# Fitting a nanobody to a lysine-rich helical surface

Lysine poses a double problem for a binder: its charged tip prefers water, while its long, flexible stem is hydrocarbon. This largely helical site on bacterial 6-carboxy-5,6,7,8-tetrahydropterin synthase is crowded with lysines, with nonpolar residues scattered among them.

Target sequence: MILVRKYSFQAARKLTKIAPDHICANLHGHTFHITIRIEGPINKKNDFVMDFYDIDKIFNKSVFNLLDHKYLNDIKGLESPTTENLAKWIWNKLVKKLPILKEVNVFENDVYGCVYKGD

Starting nanobody: EVQLVESGGGLVQPGGSLRLSCTTSTSVSSLLAVGWYRQAPGKQRELVASINFIGLPYYADSMKGRFTISRDNARNTVFLEMNNLTTEDTAVYYCNADLSSSSGTLNEYWGQGTQVTVSS

Predicted starting complex, target first:
């Protein structure tokens, strides 16, 4: 069974490894849309794969509270805050606390996104 | 402030077993995760295993099948059972815990480490 949980947060960033006249080299704000997928058997005790309250506790304390209304470039590991690096950073913050994590999606709008499944 | 105290390290022959313990100064169930890292001489510290606040274990791929993590909430203790040890498992093993602060910072806490030596 696959559970899907969506989150969003707002943060500012600038991309530091691109041409200085590129629009993303300037400070800009985004709403970042995060989807996580977890996969496991239904637990016979409570008929859940995992309680969404427990999933939200892990995500909020490990990711949301660190990123929301922040300047991403000041966060350790996000000095170059591309969508790809953000997806990896989120995965690394979650995987040891959420061992059934299978996928992290990061979308900056309805059109562009990144899907990371671990390496 | 969370204090972590490791024990159970020592010298063991190849193929042997050890059980490491990490005692925490706060309730284990109030920590997001408690786990074990190791560092061999000249190498970077690497995750071995962790267990989260609801009792779900995580294992690094290289550790699956040989190592088992568990917890005893009554004793505020996390255990690492290590079986079929090889000389490549020789390292200092560190307990690690994650706790989110009310300020939105994720705090990590580390123990002093315990030496595991696998040698014939």
């Amino acid at each position: 069974m696959i559970l899907v949980r969506k989150y969003s947060f707002q943060a500012a960033r600038k991309l530091t490894k691109i041409a200085p006249d590129h629009i993303c080299a300037n400070l800009h704000g985004h709403t970042f849309h995060i989807t996580i997928r977890i996969e496991g058997p239904i637990n016979k005790k409570n008929d859940f794969v995992m309680d969404f309250y427990d999933i939200d506790k892990i995500f909020n304390k490990s990711v949301f509270n660190l990123l929301d209304h922040k300047y991403l470039n000041d966060i350790k590991g996000l000095e170059s805050p591309t969508t790809e690096n953000l997806a990896k950073w989120i995965w690394n913050k979650l995987v040891k606390k959420l061992p059934i994590l299978k996928e992290v999606n990061v979308f900056e709008n309805d059109v562009y996104g990144c899907v990371y499944k671990g390496d | 402030e969370v204090q972590l105290v490791e024990s159970g390290g020592g010298l063991v022959q190849p193929g042997g077993s050890l059980r490491l313990s990490c005692t925490t100064s706060t309730s284990v169930s109030s920590l997001l995760a408690v786990g074990w890292y190791r560092q061999a001489p000249g190498k970077q510290r690497e995750l071995v295993a962790s267990i989260n606040f609801i009792g779900l274990p995580y294992y690094a791929d290289s550790m699956k099948g040989r190592f088992t993590i568990s917890r005893d909430n009554a004793r505020n203790t996390v255990f690492l059972e290590m079986n079929n040890l090889t000389t490549e498992d020789t390292a200092v093993y560190y307990c690690n815990a994650d706790l989110s602060s009310s300020s939105g910072t994720l705090n990590e806490y580390w123990g002093q480490g315990t030496q595991v030596t696998v040698s014939s």

Structures and binding outcomes here are all computer predictions, not measurements. Numbering is sequential along each chain and follows no antibody scheme. Each step mutates the running best nanobody, and only predicted improvements carry forward.

## Step 1

The mutations are L to P at position 32, in CDR1, and D to R at position 98, in CDR3. L32 rests against target K61 and K97, while D98 forms salt bridges with target K96 and K97. The variant is predicted to bind far worse and has no reliable pose. Arginine probably repels the lysines, though proline could also distort CDR1.

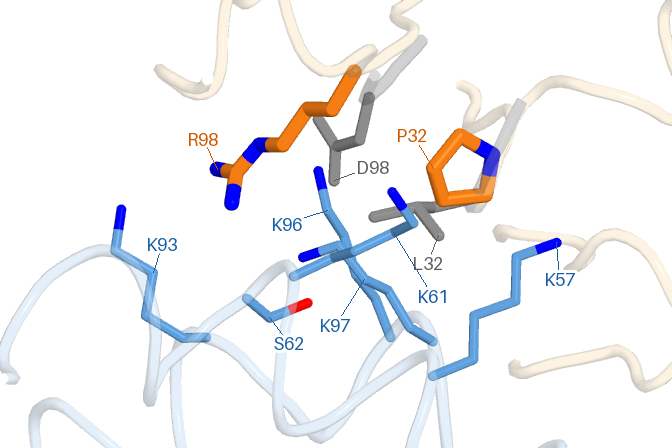
L to P at position 32 and D to R at position 98, overlaid on the earlier pose near target K61, K96 and K97, with old side chains gray, new ones orange and target residues blue. Here and below, any dashes link polar atoms that lie close in one sampled model; some don't hold up in repeat predictions, and the text doesn't count them.

## Step 2

CDR2 takes S to W at position 50 and P to Y at position 57. S50 hydrogen-bonds to the backbone of target K96, and P57 grazes target P99. Together they are predicted to destabilize the complex. No dependable pose emerges, but tryptophan may be too large for serine's place.

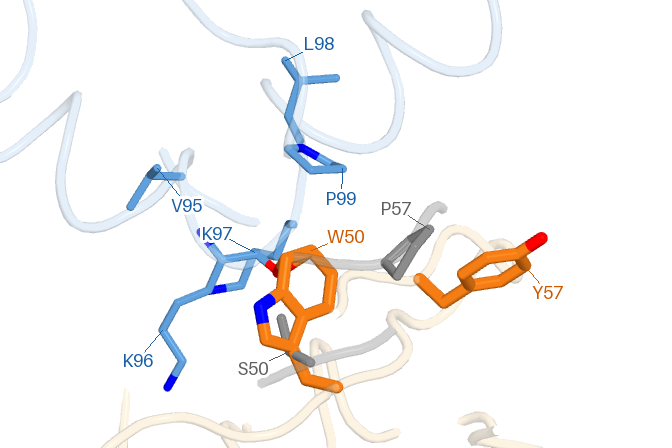
S to W at position 50 and P to Y at position 57, near target K96 and P99.

## Step 3

Next come L to I at position 56, which lies against target P99, and T to Y at position 105, which skims target L66. Predicted binding is worse, and the placement is uncertain. Either isoleucine's branching or tyrosine's bulk might upset the fit.

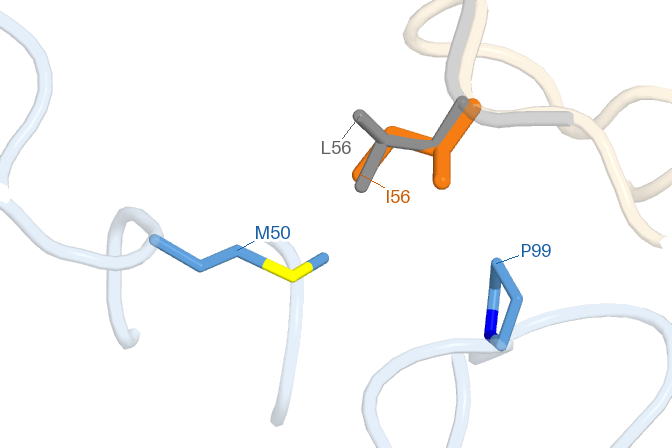
L to I at position 56, beside target M50 and P99.

## Step 4

CDR3 receives S to E at position 102 and L to E at position 106. S102 has no lasting partner, and L106 leans on target L66. This design is predicted to bind better and becomes the running best.

E102 forms a salt bridge with target K61, and E106 with target K93. Binder S101 picks up target N65 and L66, while binder N96 loses its hydrogen bond to target K96. Charge pairing is the likely benefit, though neither glutamate is tested alone.

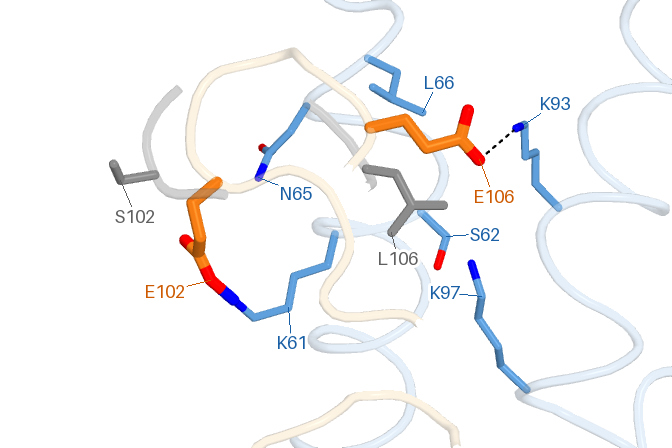
S to E at position 102 and L to E at position 106, with target K61, L66 and K93.

## Step 5

A to S at position 33 accompanies L to M at position 56. A33 brushes target K97, and L56 sits on target P99. The pair is predicted to stabilize the complex and is kept.

S33 stays marginal, but M56 reaches target M50, P99 and I100, suggesting that a flexible chain suits this nonpolar patch. Binder N96 also regains its bond to target K96, while binder S101 leaves target L66.

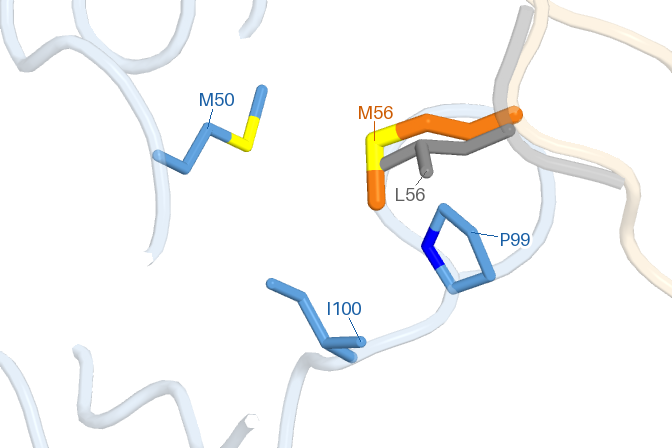
L to M at position 56, with target M50, P99 and I100.

## Step 6

This step combines L to I at position 32, Y to L at position 58, N to W at position 96 and S to Q at position 101. L32 touches target K61 and K97, and Y58 covers target V95, K96 and P99. N96 and the S101 backbone hydrogen-bond to target K96 and N65, respectively. Much worse binding is predicted, without a trustworthy pose. Disturbing several established contacts together leaves the cause unclear.

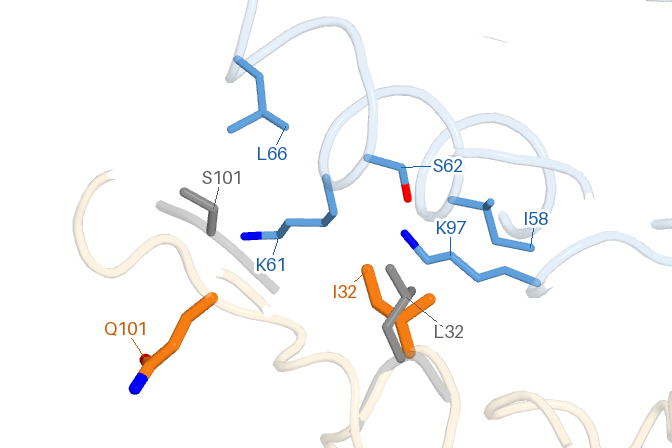
L to I at position 32 and S to Q at position 101, near target K61, L66 and K97.

## Step 7

Here we have S to R at position 50, Y to R at position 58, G to L at position 104 and T to V at position 105. S50 and Y58 both engage target K96, while G104 and T105 graze target L66. The set is predicted to destabilize the complex severely. The pose is unresolved, but added positive charge beside lysines is a plausible culprit.

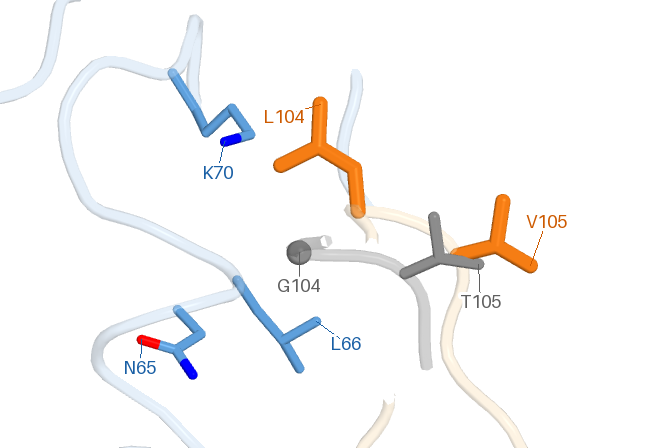
G to L at position 104 and T to V at position 105, overlaid on the earlier pose near target N65, L66 and K70.

## Step 8

The mutations are S to T at position 33, P to G at position 57, D to R at position 98 and G to S at position 104. Only D98 makes substantial contact, bridging to target K96 and K97. The variant is predicted to bind far worse and cannot be placed reliably. As in step 1, charge reversal is suspect but not isolated.

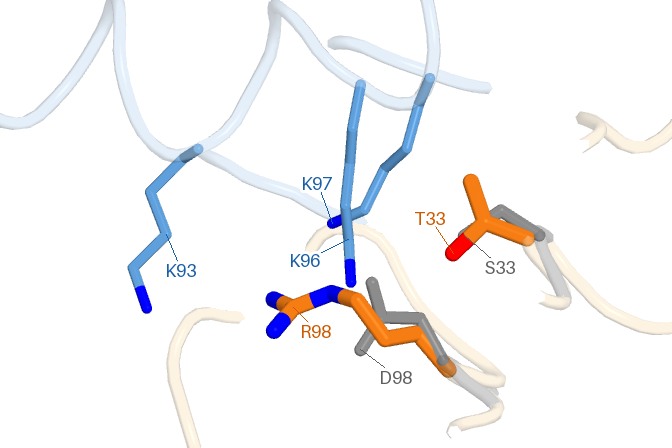
D to R at position 98 and S to T at position 33, overlaid on the earlier pose near target K96 and K97.

## Step 9

D to E at position 98 lengthens the acid paired with target K96 and K97, while L to R at position 99 replaces a residue with no regular partner. Binding is predicted to be worse. E98 bridges only to target K97, R99 engages nothing steadily, and binder E106 loses target L66 and K93, so CDR3 may have shifted.

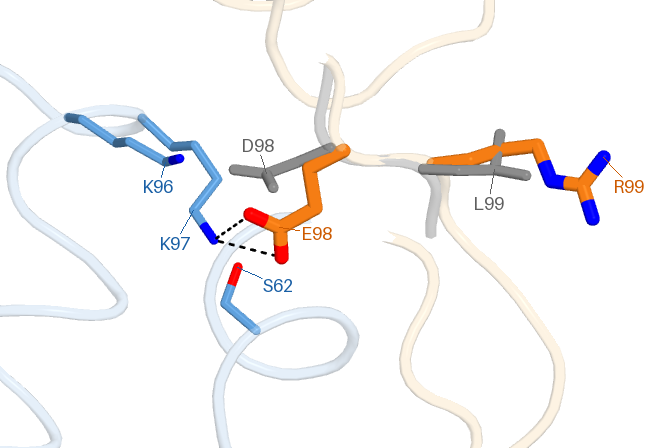
D to E at position 98 and L to R at position 99, with target S62, K96 and K97.

## Step 10

This variant carries M to W at position 56, Y to E at position 58, T to W at position 105 and E to W at position 106. M56 and Y58 cover the patch around target P99. T105 skims target L66, and E106 engages target L66 and K93. Strong destabilization is predicted, with no credible pose. Lost packing, lost charge pairing and excess bulk could all contribute.

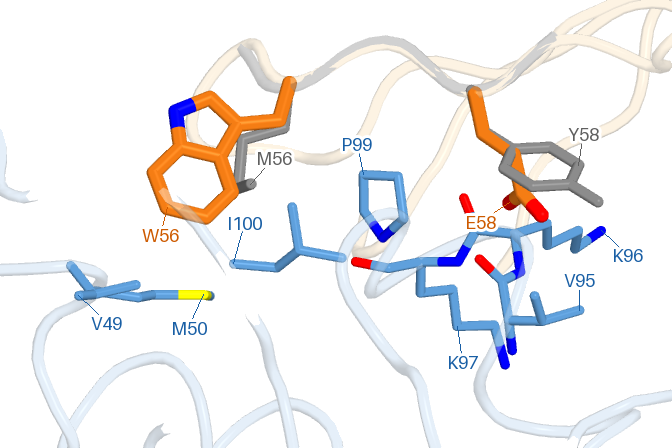
M to W at position 56 and Y to E at position 58, overlaid on the earlier pose near target M50, V95 and P99.

## Step 11

N to S at position 52 comes with P to T at position 57. N52 lies against target K97 and hydrogen-bonds to its backbone, while P57 brushes target P99. The design is predicted to bind far worse. S52 scarcely reaches target K97, and T57 remains peripheral. The missing hydrogen bond probably matters, although removing proline may also loosen CDR2.

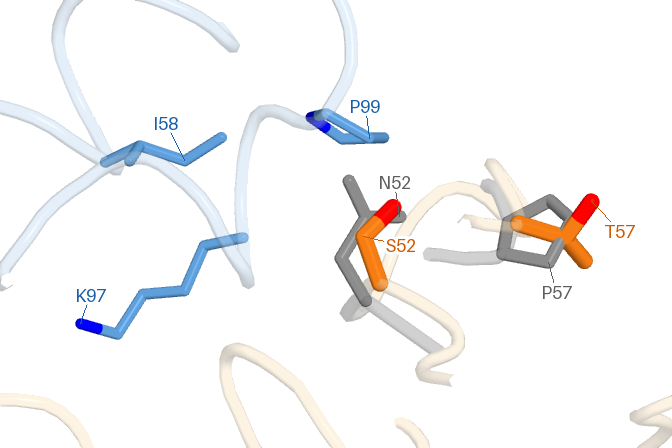
N to S at position 52 and P to T at position 57, with target K97 and P99.

## Step 12

D to E at position 98 returns, now with S to G at position 100. D98 pairs with target K96 and K97, and S100 hydrogen-bonds to target K61. The combination is predicted to bind better and becomes the running best.

E98 bridges to target K97, and G100 hardly meets target K61. However, binder S101 gains a backbone-to-backbone hydrogen bond with that K61 and contacts target L66, while framework L47 meets target K96. Given step 9, glycine may be what lets the loop settle.

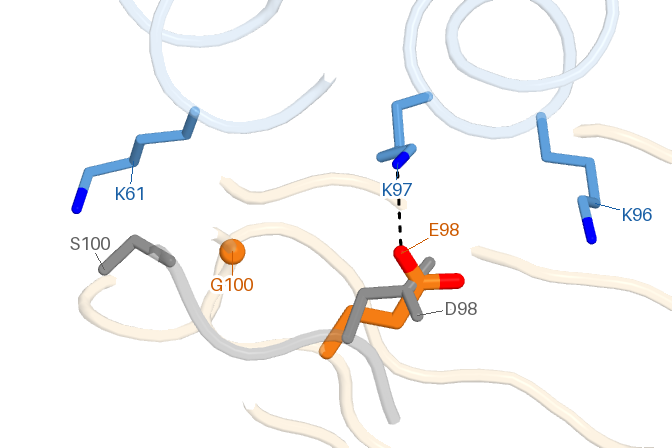
D to E at position 98 and S to G at position 100, with target K61, K96 and K97.

## Step 13

V to L at position 28 is paired with L to R at position 99. V28 has no persistent contact, and L99 now grazes target K61. Predicted binding is essentially unchanged, so the running best stands. Both positions remain peripheral, which likely explains the tolerance, although binder L32 trades target I58 for K57.

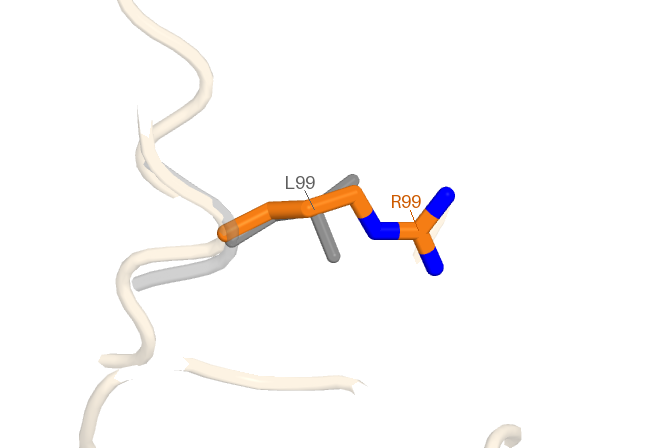
L to R at position 99, with no target residue near enough to draw.

## Step 14

The mutations are V to L at position 28, S to A at position 50, I to L at position 54 and E to D at position 108. S50 bonds to the backbone of target K96, and I54 touches target M50 and D54. Neither V28 nor, by now, E108 has a steady partner. The set is predicted to stabilize the complex and carries forward.

A50 nestles against target K96, L54 retains target D54, and L28 and D108 stay unengaged. Binder L32 moves from target I58 to K57, and both L54 and M56 lack contact with target M50. These contacts do not clearly explain the gain.

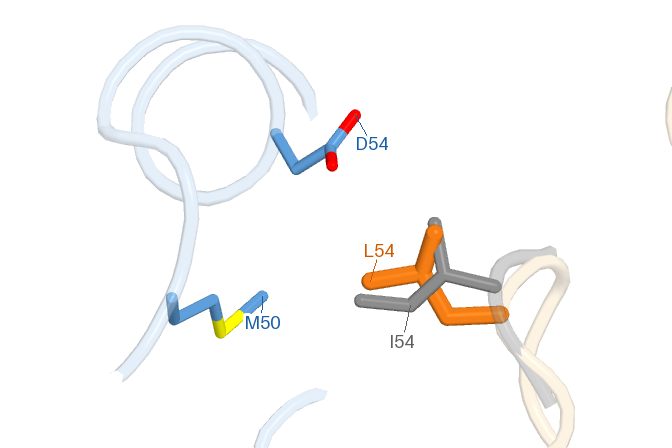
I to L at position 54, beside target M50 and D54.

## Step 15

Y to R at position 58 joins G to L at position 104. Y58 spans target V95, K96 and P99, and G104 now shares a backbone hydrogen bond with target N65. Predicted binding is far worse. R58 keeps target V95 and K96 but loses P99, while L104 gives up the bond and merely brushes target K70. Either loss could be responsible.

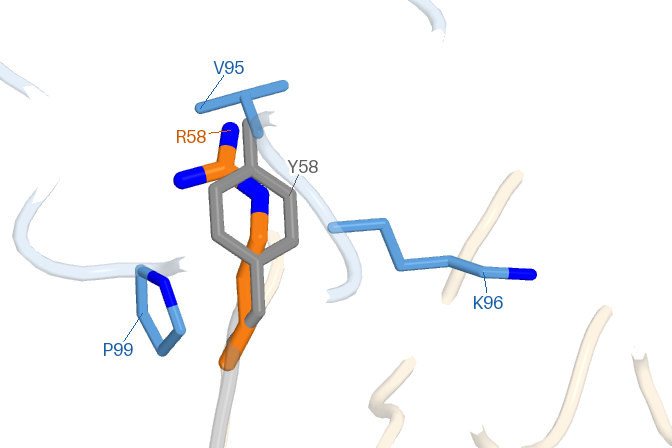
Y to R at position 58, with target V95, K96 and P99.

## Step 16

CDR1 takes S to D at position 29 and L to E at position 32. S29 skims target K57, and L32 lies among target K57, K61 and K97. The pair is predicted to destabilize the complex greatly.

D29 finds no steady partner, whereas E32 bridges to target K97 and hydrogen-bonds to target S62. Binder E98 loses its packing against target K97, and binder M56 regains target M50. Burying a carboxylate among lysine stems may cost more than the new bonds repay.

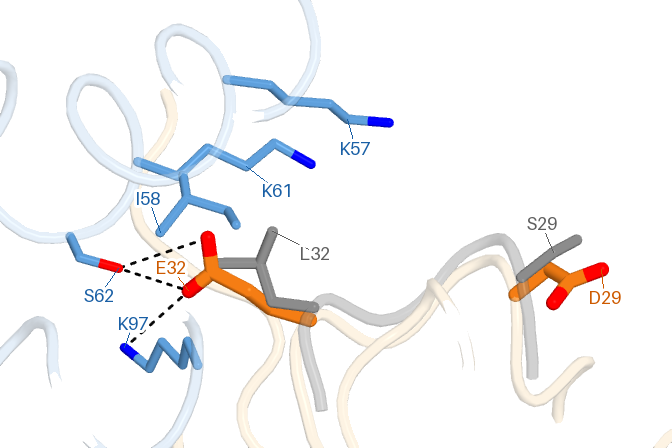
L to E at position 32 and S to D at position 29, with target K57, K61, S62 and K97.

## What this target wants

The best design comes from step 14. It combines the mutations of steps 4, 5, 12 and 14, has a confidently modelled interface, and is predicted to bind far better than the start.

Final nanobody: EVQLVESGGGLVQPGGSLRLSCTTSTSLSSLLSVGWYRQAPGKQRELVAAINFLGMPYYADSMKGRFTISRDNARNTVFLEMNNLTTEDTAVYYCNAELGSESGTENDYWGQGTQVTVSS

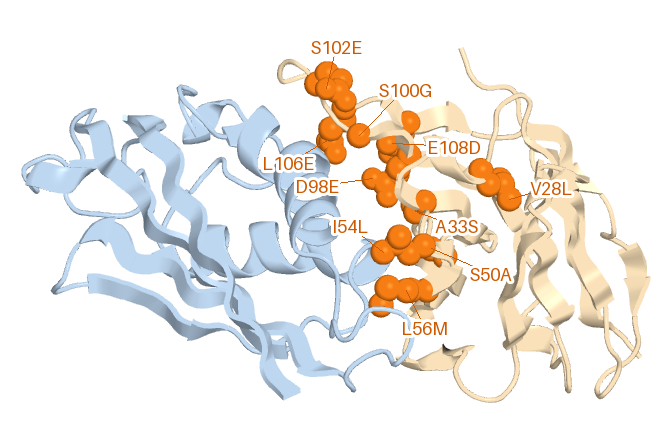
The whole final complex, with the target pale blue, the binder pale orange and side chains that differ from the start as orange spheres.

The predictions favor CDR3 acids that reach lysine tips: binder E98 at target K96 and K97, E102 at target K61, and E106 at target K93. Glycines at binder positions 100 and 104 may help this loop make backbone hydrogen bonds with target K61 and N65.

They also favor nonpolar cover: binder L32 among the lysine stems, F53 against target D54, K57 and I58, and flexible M56 and aromatic Y58 around target P99. Binder N52 hydrogen-bonds to the backbone of target K97, binder Y37 and N96 hydrogen-bond to target K96, and position 50 of the binder stays small.

The predictions argue against arginine at binder position 58 or 98, bulk at 50, a shorter side chain at 52, and an acid at 32 even when it forms a salt bridge. Because mutations always come in groups here, each of these preferences remains an inference.